# Nanobody substitutions against the Gaiavirus minor tail protein

Target, the Gaiavirus minor tail protein (possibly one domain of it): MRTRTLEVIAPITPDMEVDVLRWLNRESFEIMAEDRGLMVIDYIETELDPKTISRESRELMPDARWVEFKVVCKYQPEIEELLNQHLGRQDD

Starting nanobody, numbered sequentially like the target: EVQLVESGGGLVEAGGSLRLSCVASGLTSSGYSMAWFRQVPGQEREFVSHISPGGDLIYYADSVKGRFTISRDNAKNAMYLQMNELKPDDTAVYYCAARRATLFIYKDEIFFDFWGQGTQVTVSS

Structure prediction before any mutation:
């Protein structure tokens, strides 16, 4: 078994929260991962320190909190070739 | 059909600078988030930087923050990576990538649909 962590960062303002969490939630990541032979084993939401976000981004959305979504997946090594084909990459 | 073509790679001494370009065709770049990834043979592709369609939502990997600057010119369907203070550890093939835009920052290759062929950057010590 190998592990892979998928990471997405999203700005969340109060008026966008429902819409953002409709797309970024454990169930949505599980669907995407299953299609690629990945099994989600952990799902972590972490609010980021605003200092880690560029000044330009903070000025664009000054009332946003920034959340990092970490999706820990496991997969069999045998599926690595299938993942490469799915992403359209040349095999090594 | 979509094509992404990187250029600007080369050999440079440690501490030097390079500017990478990625030119897109078959898509209108203003509808796409774009990113740079890099890969050392035998390792997984590593996220470098992400830029939103408008050029104002930008994110860097910790390993390049403060040294690399991503930018884009939607009129030219192009994205750039200015790499300063290069280190031997920056040696890799650099890939540009694109996906249909959202407000999100995607840090994993699995989220990107279109990829270039890569450009080699080699930093000598």
């Amino acid at each position: 078994m190998r592990t892979r962590t998928l990471e997405v960062i999203a700005p969340i303002t109060p008026d966008m929260e429902v819409d953002v969490l409709r797309w970024l939630n454990r169930e949505s990541f599980e669907i995407m991962a299953e299609d690629r032979g990945l099994m989600v084993i952990d799902y972590i939401e972490t609010e980021l320190d605003p200092k880690t976000i560029s000044r330009e981004s903070r000025e664009l959305m000054p009332d946003a909190r920034w959340v990092e979504f970490k999706v820990v997946c496991k997969y069999q090594p045998e599926i690595e070739e299938l993942l490469n084909q799915h992403l359209g990459r040349q095999d090594d | 059909e979509v094509q992404l073509v990187e250029s600007g790679g080369g050999l440079v001494e440690a501490g030097g600078s390079l500017r990478l370009s990625c030119v897109a065709s078959g898509l209108t770049s203003s509808g796409y988030s774009m990113a740079w990834f890099r890969q050392v043979p035998g390792q997984e592709r590593e996220f470098v930087s992400h830029i939103s369609p408008g050029g104002d939502l930008i994110y860097y990997a910790d390993s390049v923050k403060g040294r690399f600057t991503i930018s884009r010119d939607n009129a030219k369907n192009a994205m750039y990576l200015q790499m300063n203070e290069l280190k031997p550890d920056d040696t890799a093939v650099y890939y540009c990538a694109a996906r249909r835009a959202t407000l999100f920052i995607y840090k994993d290759e699995i989220f990107f649909d279109f990829w270039g062929q890569g450009t080699q950057v080699t930093v000598s010590s």

All structures and binding changes here are computed predictions, not measurements.

## Round 1: D56S and I105W

Following D56S and I105W, the complex shows severely impaired predicted binding. In the starting design, D56 in the binder's CDR2 hydrogen-bonds through its backbone to target S57 and rests against target L60. I105 in CDR3 pairs backbone to backbone with target I9 and lies against its side chain. Tryptophan may be too bulky for that strand-like pairing, but the variant has no reliable pose to check. The starting design remains the template.

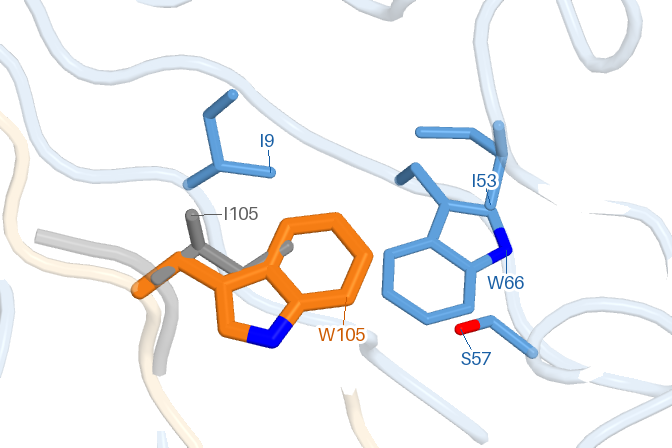
I105W near target I9, I53, S57 and W66, with the old side chain gray, the new one orange and target residues blue. Dashes in these pictures mark polar contacts in a single prediction; the text follows the consensus of the predictions, so the two can differ.

## Round 2: S33D and I110L

Were the binder to take on S33D and I110L, the predicted result would be an improvement in binding. Position 33 in CDR1 makes no lasting target contact as either residue. In CDR3, I110 lies against target L6 and R36, whereas L110 meets target R4, L83 and L87 and forms a backbone hydrogen bond to target H86. Leucine's shape may suit this partly hydrophobic patch, although S33D could contribute indirectly. Both substitutions enter the template.

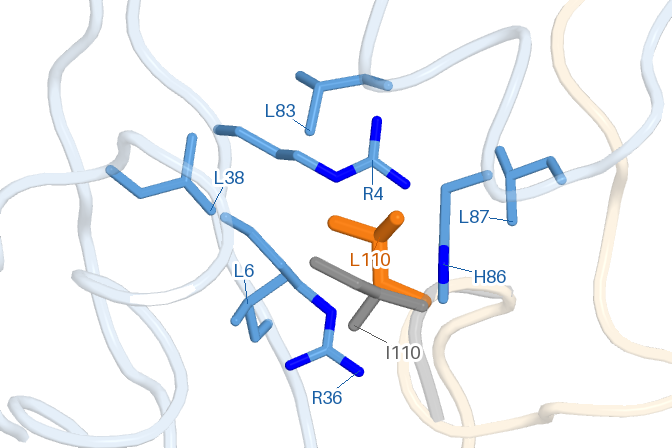
I110L among target R4, L6, R36, L83, H86 and L87.

## Round 3: D56Q and F104W

It seems from the prediction that the D56Q/F104W variant binds less strongly than the template. Binder F104, in CDR3, occupies a hydrophobic site formed by target V8, A10, V20, W23 and L24. Tryptophan keeps most of this but loses V8, perhaps because the larger ring sits differently. Q56 stays against target L60 and adds backbone hydrogen bonding with target S57, while binder K65 loses its bond to the backbone of target T52.

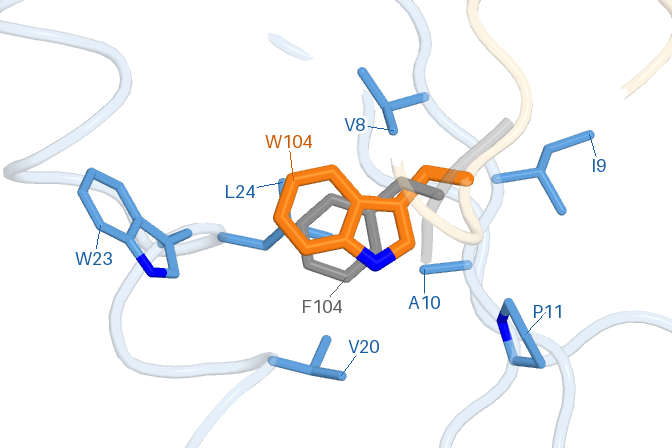
F104W among target V8, A10, V20, W23 and L24.

## Round 4: L57T and F104W

In terms of predicted binding, L57T with F104W is a long step backward from the template. Binder L57, in CDR2, normally leans on target W66, and threonine offers that ring less hydrophobic surface. This may compound a poor fit of tryptophan at binder position 104, though the variant cannot be placed dependably.

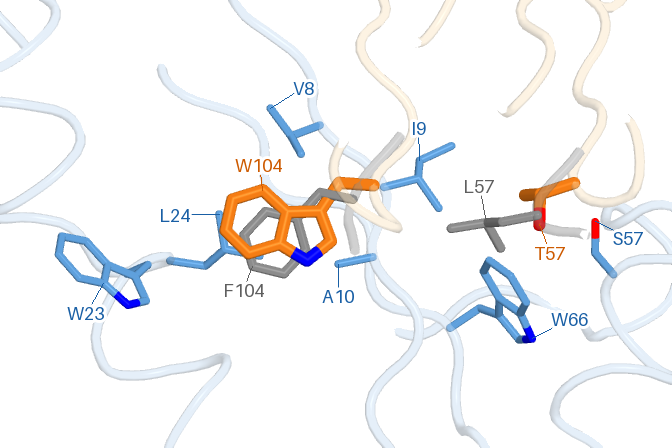
F104W and L57T with target V8, A10, W23, L24, S57 and W66.

## Round 5: I58V, D108N and F112Y

Predicted affinity for the I58V/D108N/F112Y variant goes up. In CDR3, N108 gives up aspartate's salt bridge with target R4, stays against target L6 and hydrogen-bonds to the backbone of target T5. A neutral amide can donate to an exposed strand edge, which may help here, and R4 finds another partner in the binder's framework E44.

V58 keeps a backbone hydrogen bond to target S57 but loses the one to target S54. Position 112 only grazes target H86 with either ring. Binder K65 loses its bonds to the backbone of target K51 and T52, and binder L110 leaves target R4. No substitution earns sole credit, and all three are carried forward.

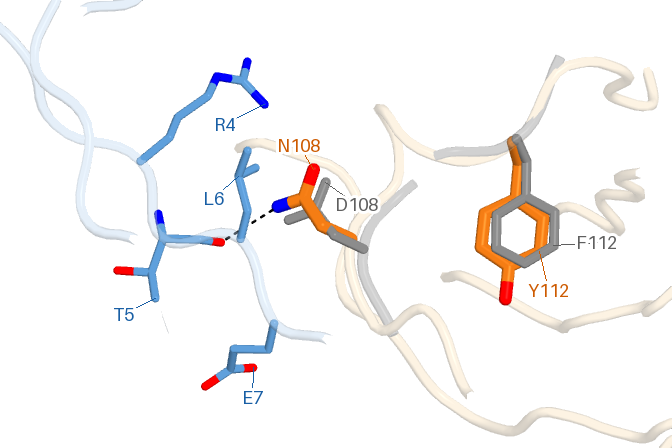
D108N and F112Y, with target R4, T5, L6 and E7.

## Round 6: G55I and R100K

Following G55I and R100K, the modelled complex shows impaired binding. Binder G55 has no stable target contact, and isoleucine only brushes target L60 and M61. Position 100 in CDR3 makes no steady contact as arginine or lysine. Elsewhere, binder L57 gains target S57, while binder L103 loses target M16. A shift in CDR3 is possible, but the contacts do not identify the responsible substitution.

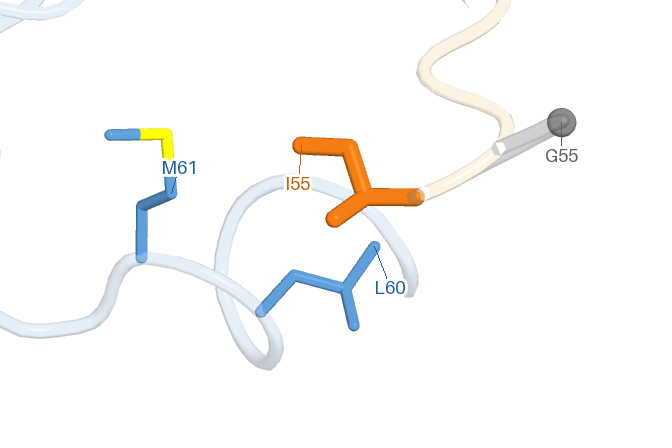
G55I beside target L60 and M61, with the old binder laid onto the new pose.

## Round 7: L57P, L103P, F104Y and F111L

Were the binder to take on L57P, L103P, F104Y and F111L, a large loss of binding would be expected. P57 trades target W66 for target S57, and P103 leaves target M16 for a faint touch on target P11. Both prolines also constrain the loop backbone. Y104 retains phenylalanine's contacts, though it brings a hydroxyl into a greasy site.

In CDR3, F111 spans target L6, V8, F29 and M32, whereas leucine reaches only M32. The combined loss of hydrophobic contact is a plausible cause.

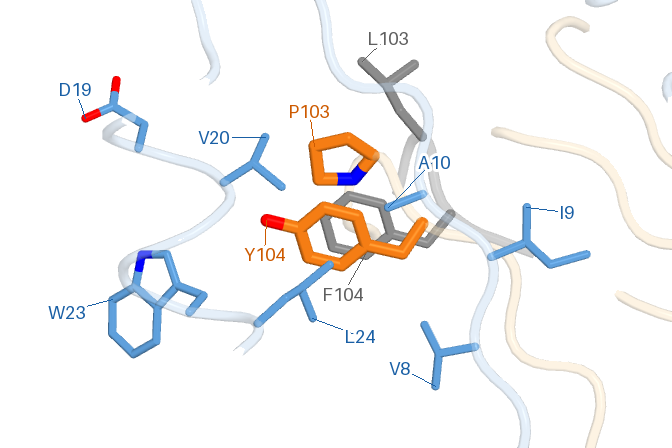
F104Y and L103P near target V8, A10, V20, W23 and L24.

## Round 8: L103I, F104Y, K107D and L110F

The L103I/F104Y/K107D/L110F variant appears, by prediction, to bind far less strongly than the template. Binder K107 pairs its backbone with target E7 and forms salt bridges with target E7 and E68, so aspartate would put a negative charge beside acidic residues. The other substitutions reshape side chains that meet target M16, the V20/L24 site and the R36/L83/L87 patch. Charge repulsion is a natural suspect, but no trustworthy pose confirms it.

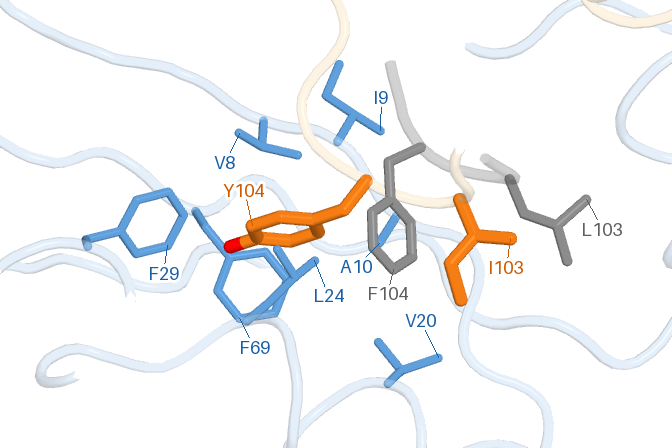
F104Y and L103I near target V8, A10, V20 and L24, with the variant laid onto the earlier design's pose.

## Round 9: D56G, L103V, F104Y and E109K

For predicted binding, D56G, L103V, F104Y and E109K together are a major setback. Binder E109 forms a salt bridge with target R4 and lies against target L87, so lysine could turn attraction into repulsion. Glycine at 56 removes the side chain beside target L60, valine at 103 shortens the reach toward target M16, and tyrosine again adds polarity at 104. The binding mode is too uncertain to separate these effects.

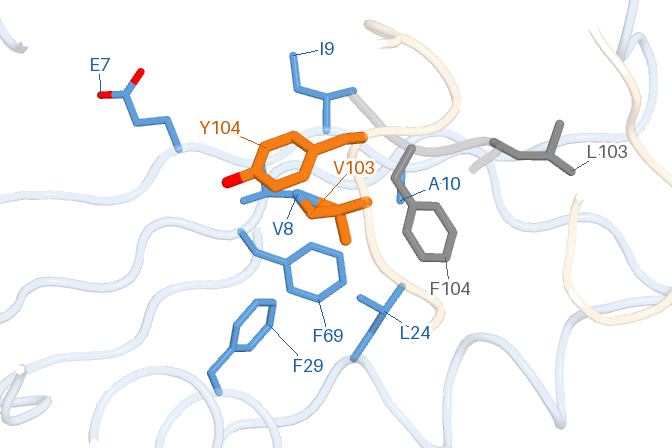
F104Y and L103V near target V8, A10, L24 and F29.

## Round 10: D56S, F104V, L110Y and F111K

Predicted affinity for the D56S/F104V/L110Y/F111K variant drops sharply, and no convincing pose emerges. Valine probably underfills the site of binder F104, while lysine at 111 would bring a charge to target L6, V8, F29 and M32. Serine shortens the side chain near target L60, and tyrosine adds bulk near target L83 and L87. Removing both phenylalanines seems the likeliest problem.

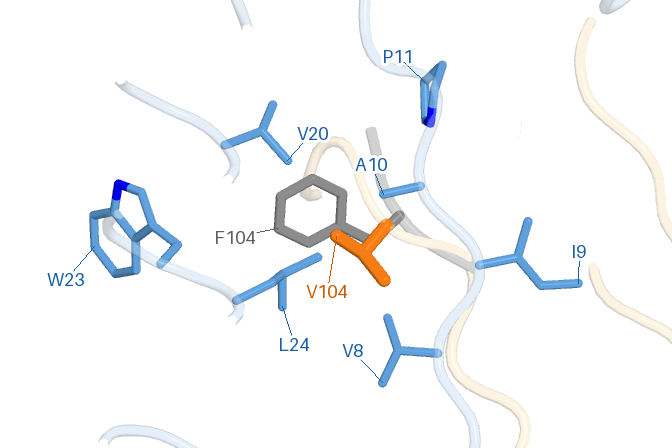
F104V among target V8, A10, V20, W23 and L24, with the variant laid onto the earlier design's pose.

## Round 11: D56Y, L110D, F111N and Y112L

Following D56Y, L110D, F111N and Y112L, computed binding is badly impaired. Binder L110 and F111 both cover hydrophobic target surface, which aspartate and asparagine would probably do poorly. Tyrosine adds bulk beside target L60, and Y112L changes a residue that merely skims target H86. With the pose unresolved, none can be singled out.

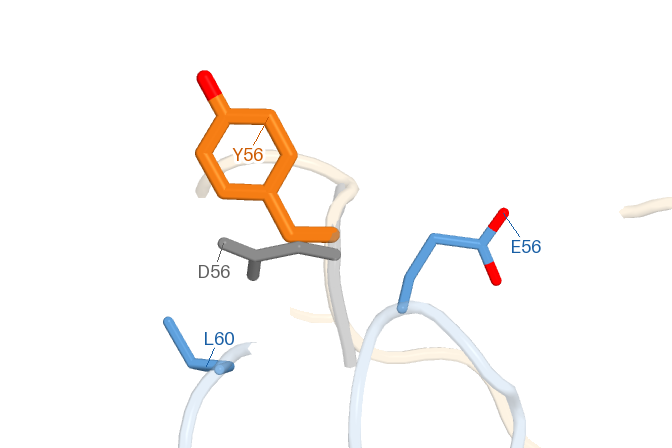
D56Y beside target E56 and L60, with the variant laid onto the earlier design's pose.

## Round 12: P53A, G55I, A101G and T102S

Were the binder to take on P53A, G55I, A101G and T102S, predicted binding would improve. I55 now settles against target M61, and binder L57 gains target S57 and L60. Binder positions 53, 101 and 102 make no steady contact before or after, though their new residues may let the loops adjust. There are costs: binder F104 loses target V8, binder F111 loses target F29, and binder E44 approaches the like-charged target E80.

G55I also appeared in the setback of round 6, so its value probably depends on the accompanying substitutions. All four join the template.

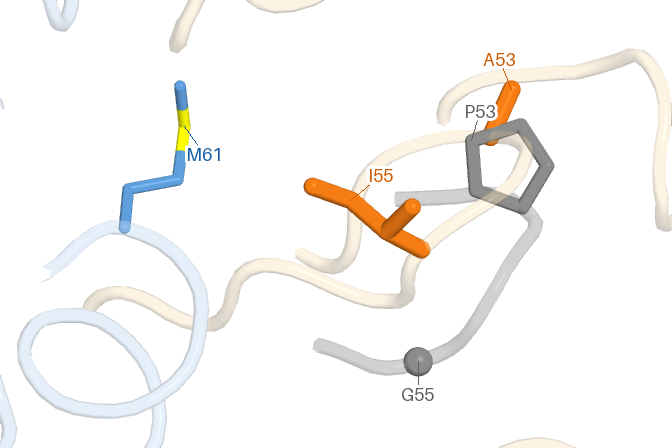
G55I and P53A with target M61, the old binder laid onto the new pose.

## Round 13: D56L and E109P

The model suggests that the D56L/E109P variant binds much less strongly than the template. Binder D56 and E109 make only glancing contacts at this stage. L56 just skims target E56 and L60, and P109 has no steady contact. More telling, binder K107 loses its salt bridge with target E7, and binder N108 loses its hydrogen bond to the E7 backbone. Proline may distort this stretch of CDR3, even though binder F104 regains target V8.

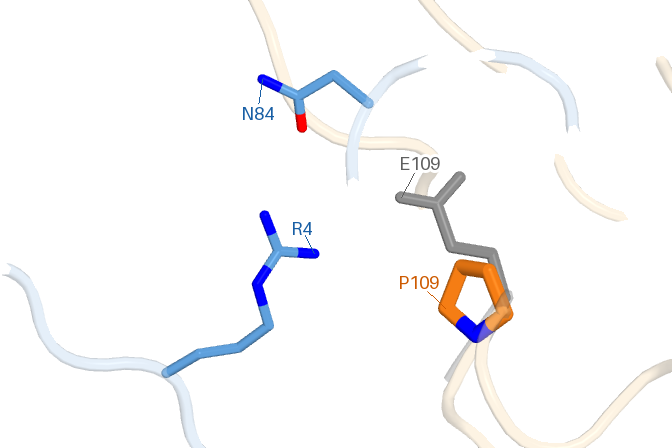
E109P near target R4 and N84.

## Round 14: L57H and Y59W

As modelled, L57H with Y59W is a large step back in binding. Binder L57 now touches target S57, L60, M61 and W66, and the more polar histidine keeps only S57 and W66. W59 adds target L48 to tyrosine's contacts with target I9 and I53. However, binder I55 loses target M61 and binder V58 loses its backbone bond to target S54. A looser CDR2 fit may outweigh the gains, which include binder F104 reaching target V8.

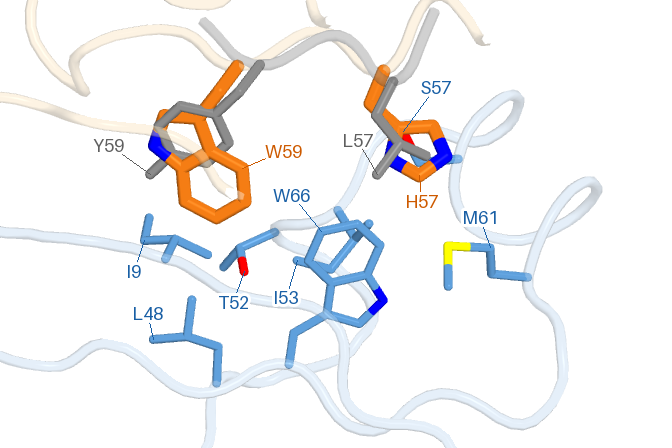
L57H and Y59W among target I9, L48, I53, S57, M61 and W66.

## Round 15: V58N, F111I and F114N

Predicted affinity for the V58N/F111I/F114N variant falls steeply. N58 keeps its backbone bonds and adds hydrogen bonds to target S54, E56 and S57. I111, however, loses target L6 and V8 and retains only M32, much as leucine did. Binder N108 also loses its bond to the target E7 backbone. Position 114 makes no lasting contact, though it could affect the binder's own structure. The extra polar bonds apparently cannot offset these changes.

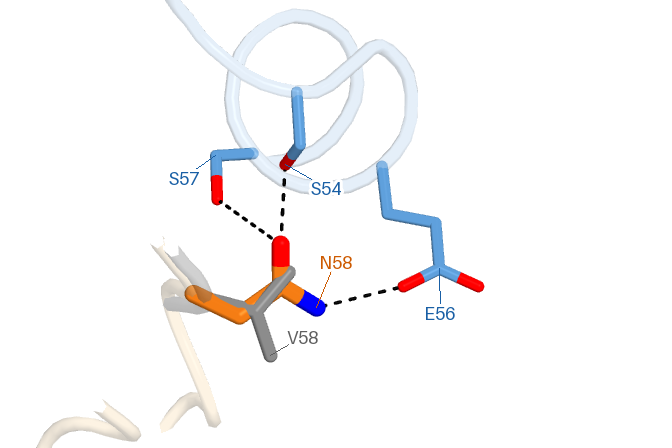
V58N beside target S54, E56 and S57.

## Round 16: Y59L, R100S, Y106V and F111I

Following Y59L, R100S, Y106V and F111I, expected binding is far weaker, with no credible pose. The binder loses the aromatic rings of Y59 against target I9 and I53, Y106 against target V8, and F111 against target L6, V8 and M32. Smaller side chains probably cover these surfaces less well. Binder R100 has no steady target contact, so any effect of serine is likely indirect.

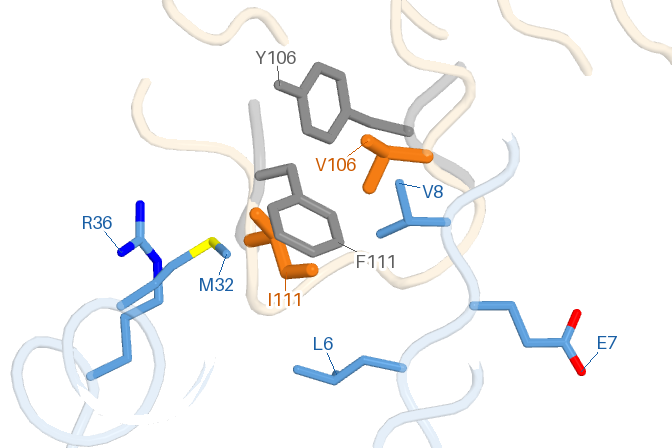
F111I and Y106V near target L6, E7, V8, M32 and R36.

## Round 17: I55G, L57F, N108D and E109G

Were the binder to take on I55G, L57F, N108D and E109G, the modelled result would be a loss of binding. G55 gives up target M61, while F57 preserves leucine's contacts. D108 recovers the salt bridge with target R4 but loses the hydrogen bonds to the backbone of target T5 and E7. G109 only grazes R4.

Binder F104 also loses target W23, although binder D56, L103 and F111 gain contact with target L60, P11 and F29, respectively. The result fits a preference for I55 and N108 without isolating either.

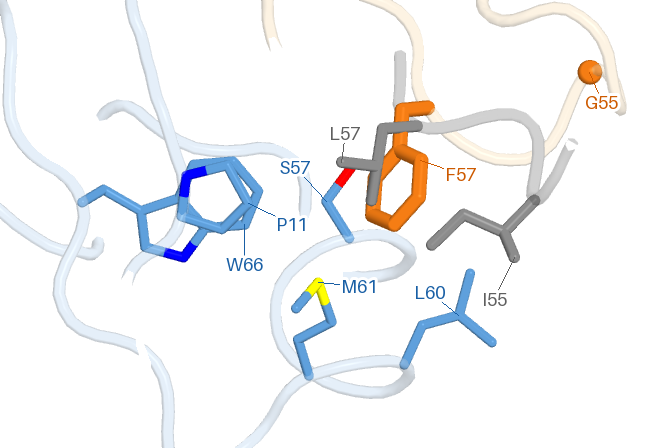
L57F and I55G near target S57, L60, M61 and W66.

## What the predictions favor

The best design is the round 12 template, which has a confidently modelled interface and far better predicted binding than the start. It carries S33D, P53A, G55I, I58V, A101G, T102S, D108N, I110L and F112Y.

Final nanobody: EVQLVESGGGLVEAGGSLRLSCVASGLTSSGYDMAWFRQVPGQEREFVSHISAGIDLVYYADSVKGRFTISRDNAKNAMYLQMNELKPDDTAVYYCAARRGSLFIYKNELFYDFWGQGTQVTVSS

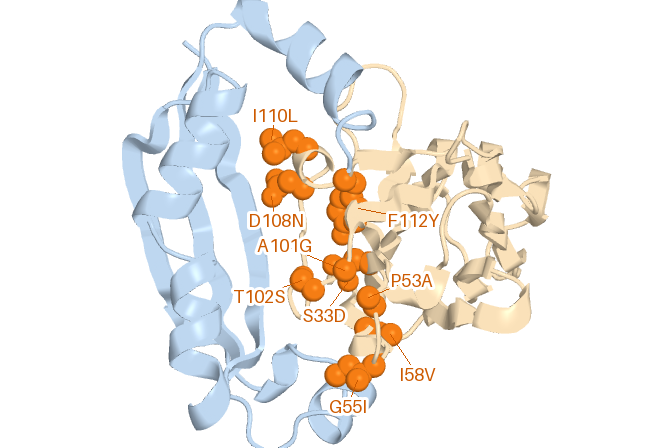
The final complex, with the target pale blue, the binder pale orange and side chains that differ from the start as orange spheres.

Every round changes several residues, so preferences at single positions are inferences. The predictions favor a CDR3 that runs along the target strand from T5 to I9. Binder I105 and K107 pair with its backbone, the neutral amide of N108 hydrogen-bonds to it, and the positive charge of K107 meets target E7 and E68.

Around that strand, they favor phenylalanine at binder 104 for target A10, V20, W23 and L24, and at binder 111 for target L6, V8 and M32. Binder L103 covers target M16, and binder Y106 covers target V8. In CDR2, hydrophobic I55 and L57 suit the target's L60/M61/W66 surface, the V58 backbone bonds to target S54 and S57, and Y59 lies against target I9 and I53.

The predictions argue against replacing either phenylalanine, putting small or polar residues at binder 57, reversing the charge at 107 or 109, or placing proline in the contacting loops. Every variant that replaces binder D56 also fares worse, although its contacts do not explain why. Extra hydrogen bonds or salt bridges look like a poor trade when they come with lost hydrophobic contact or a weaker hold on the target strand.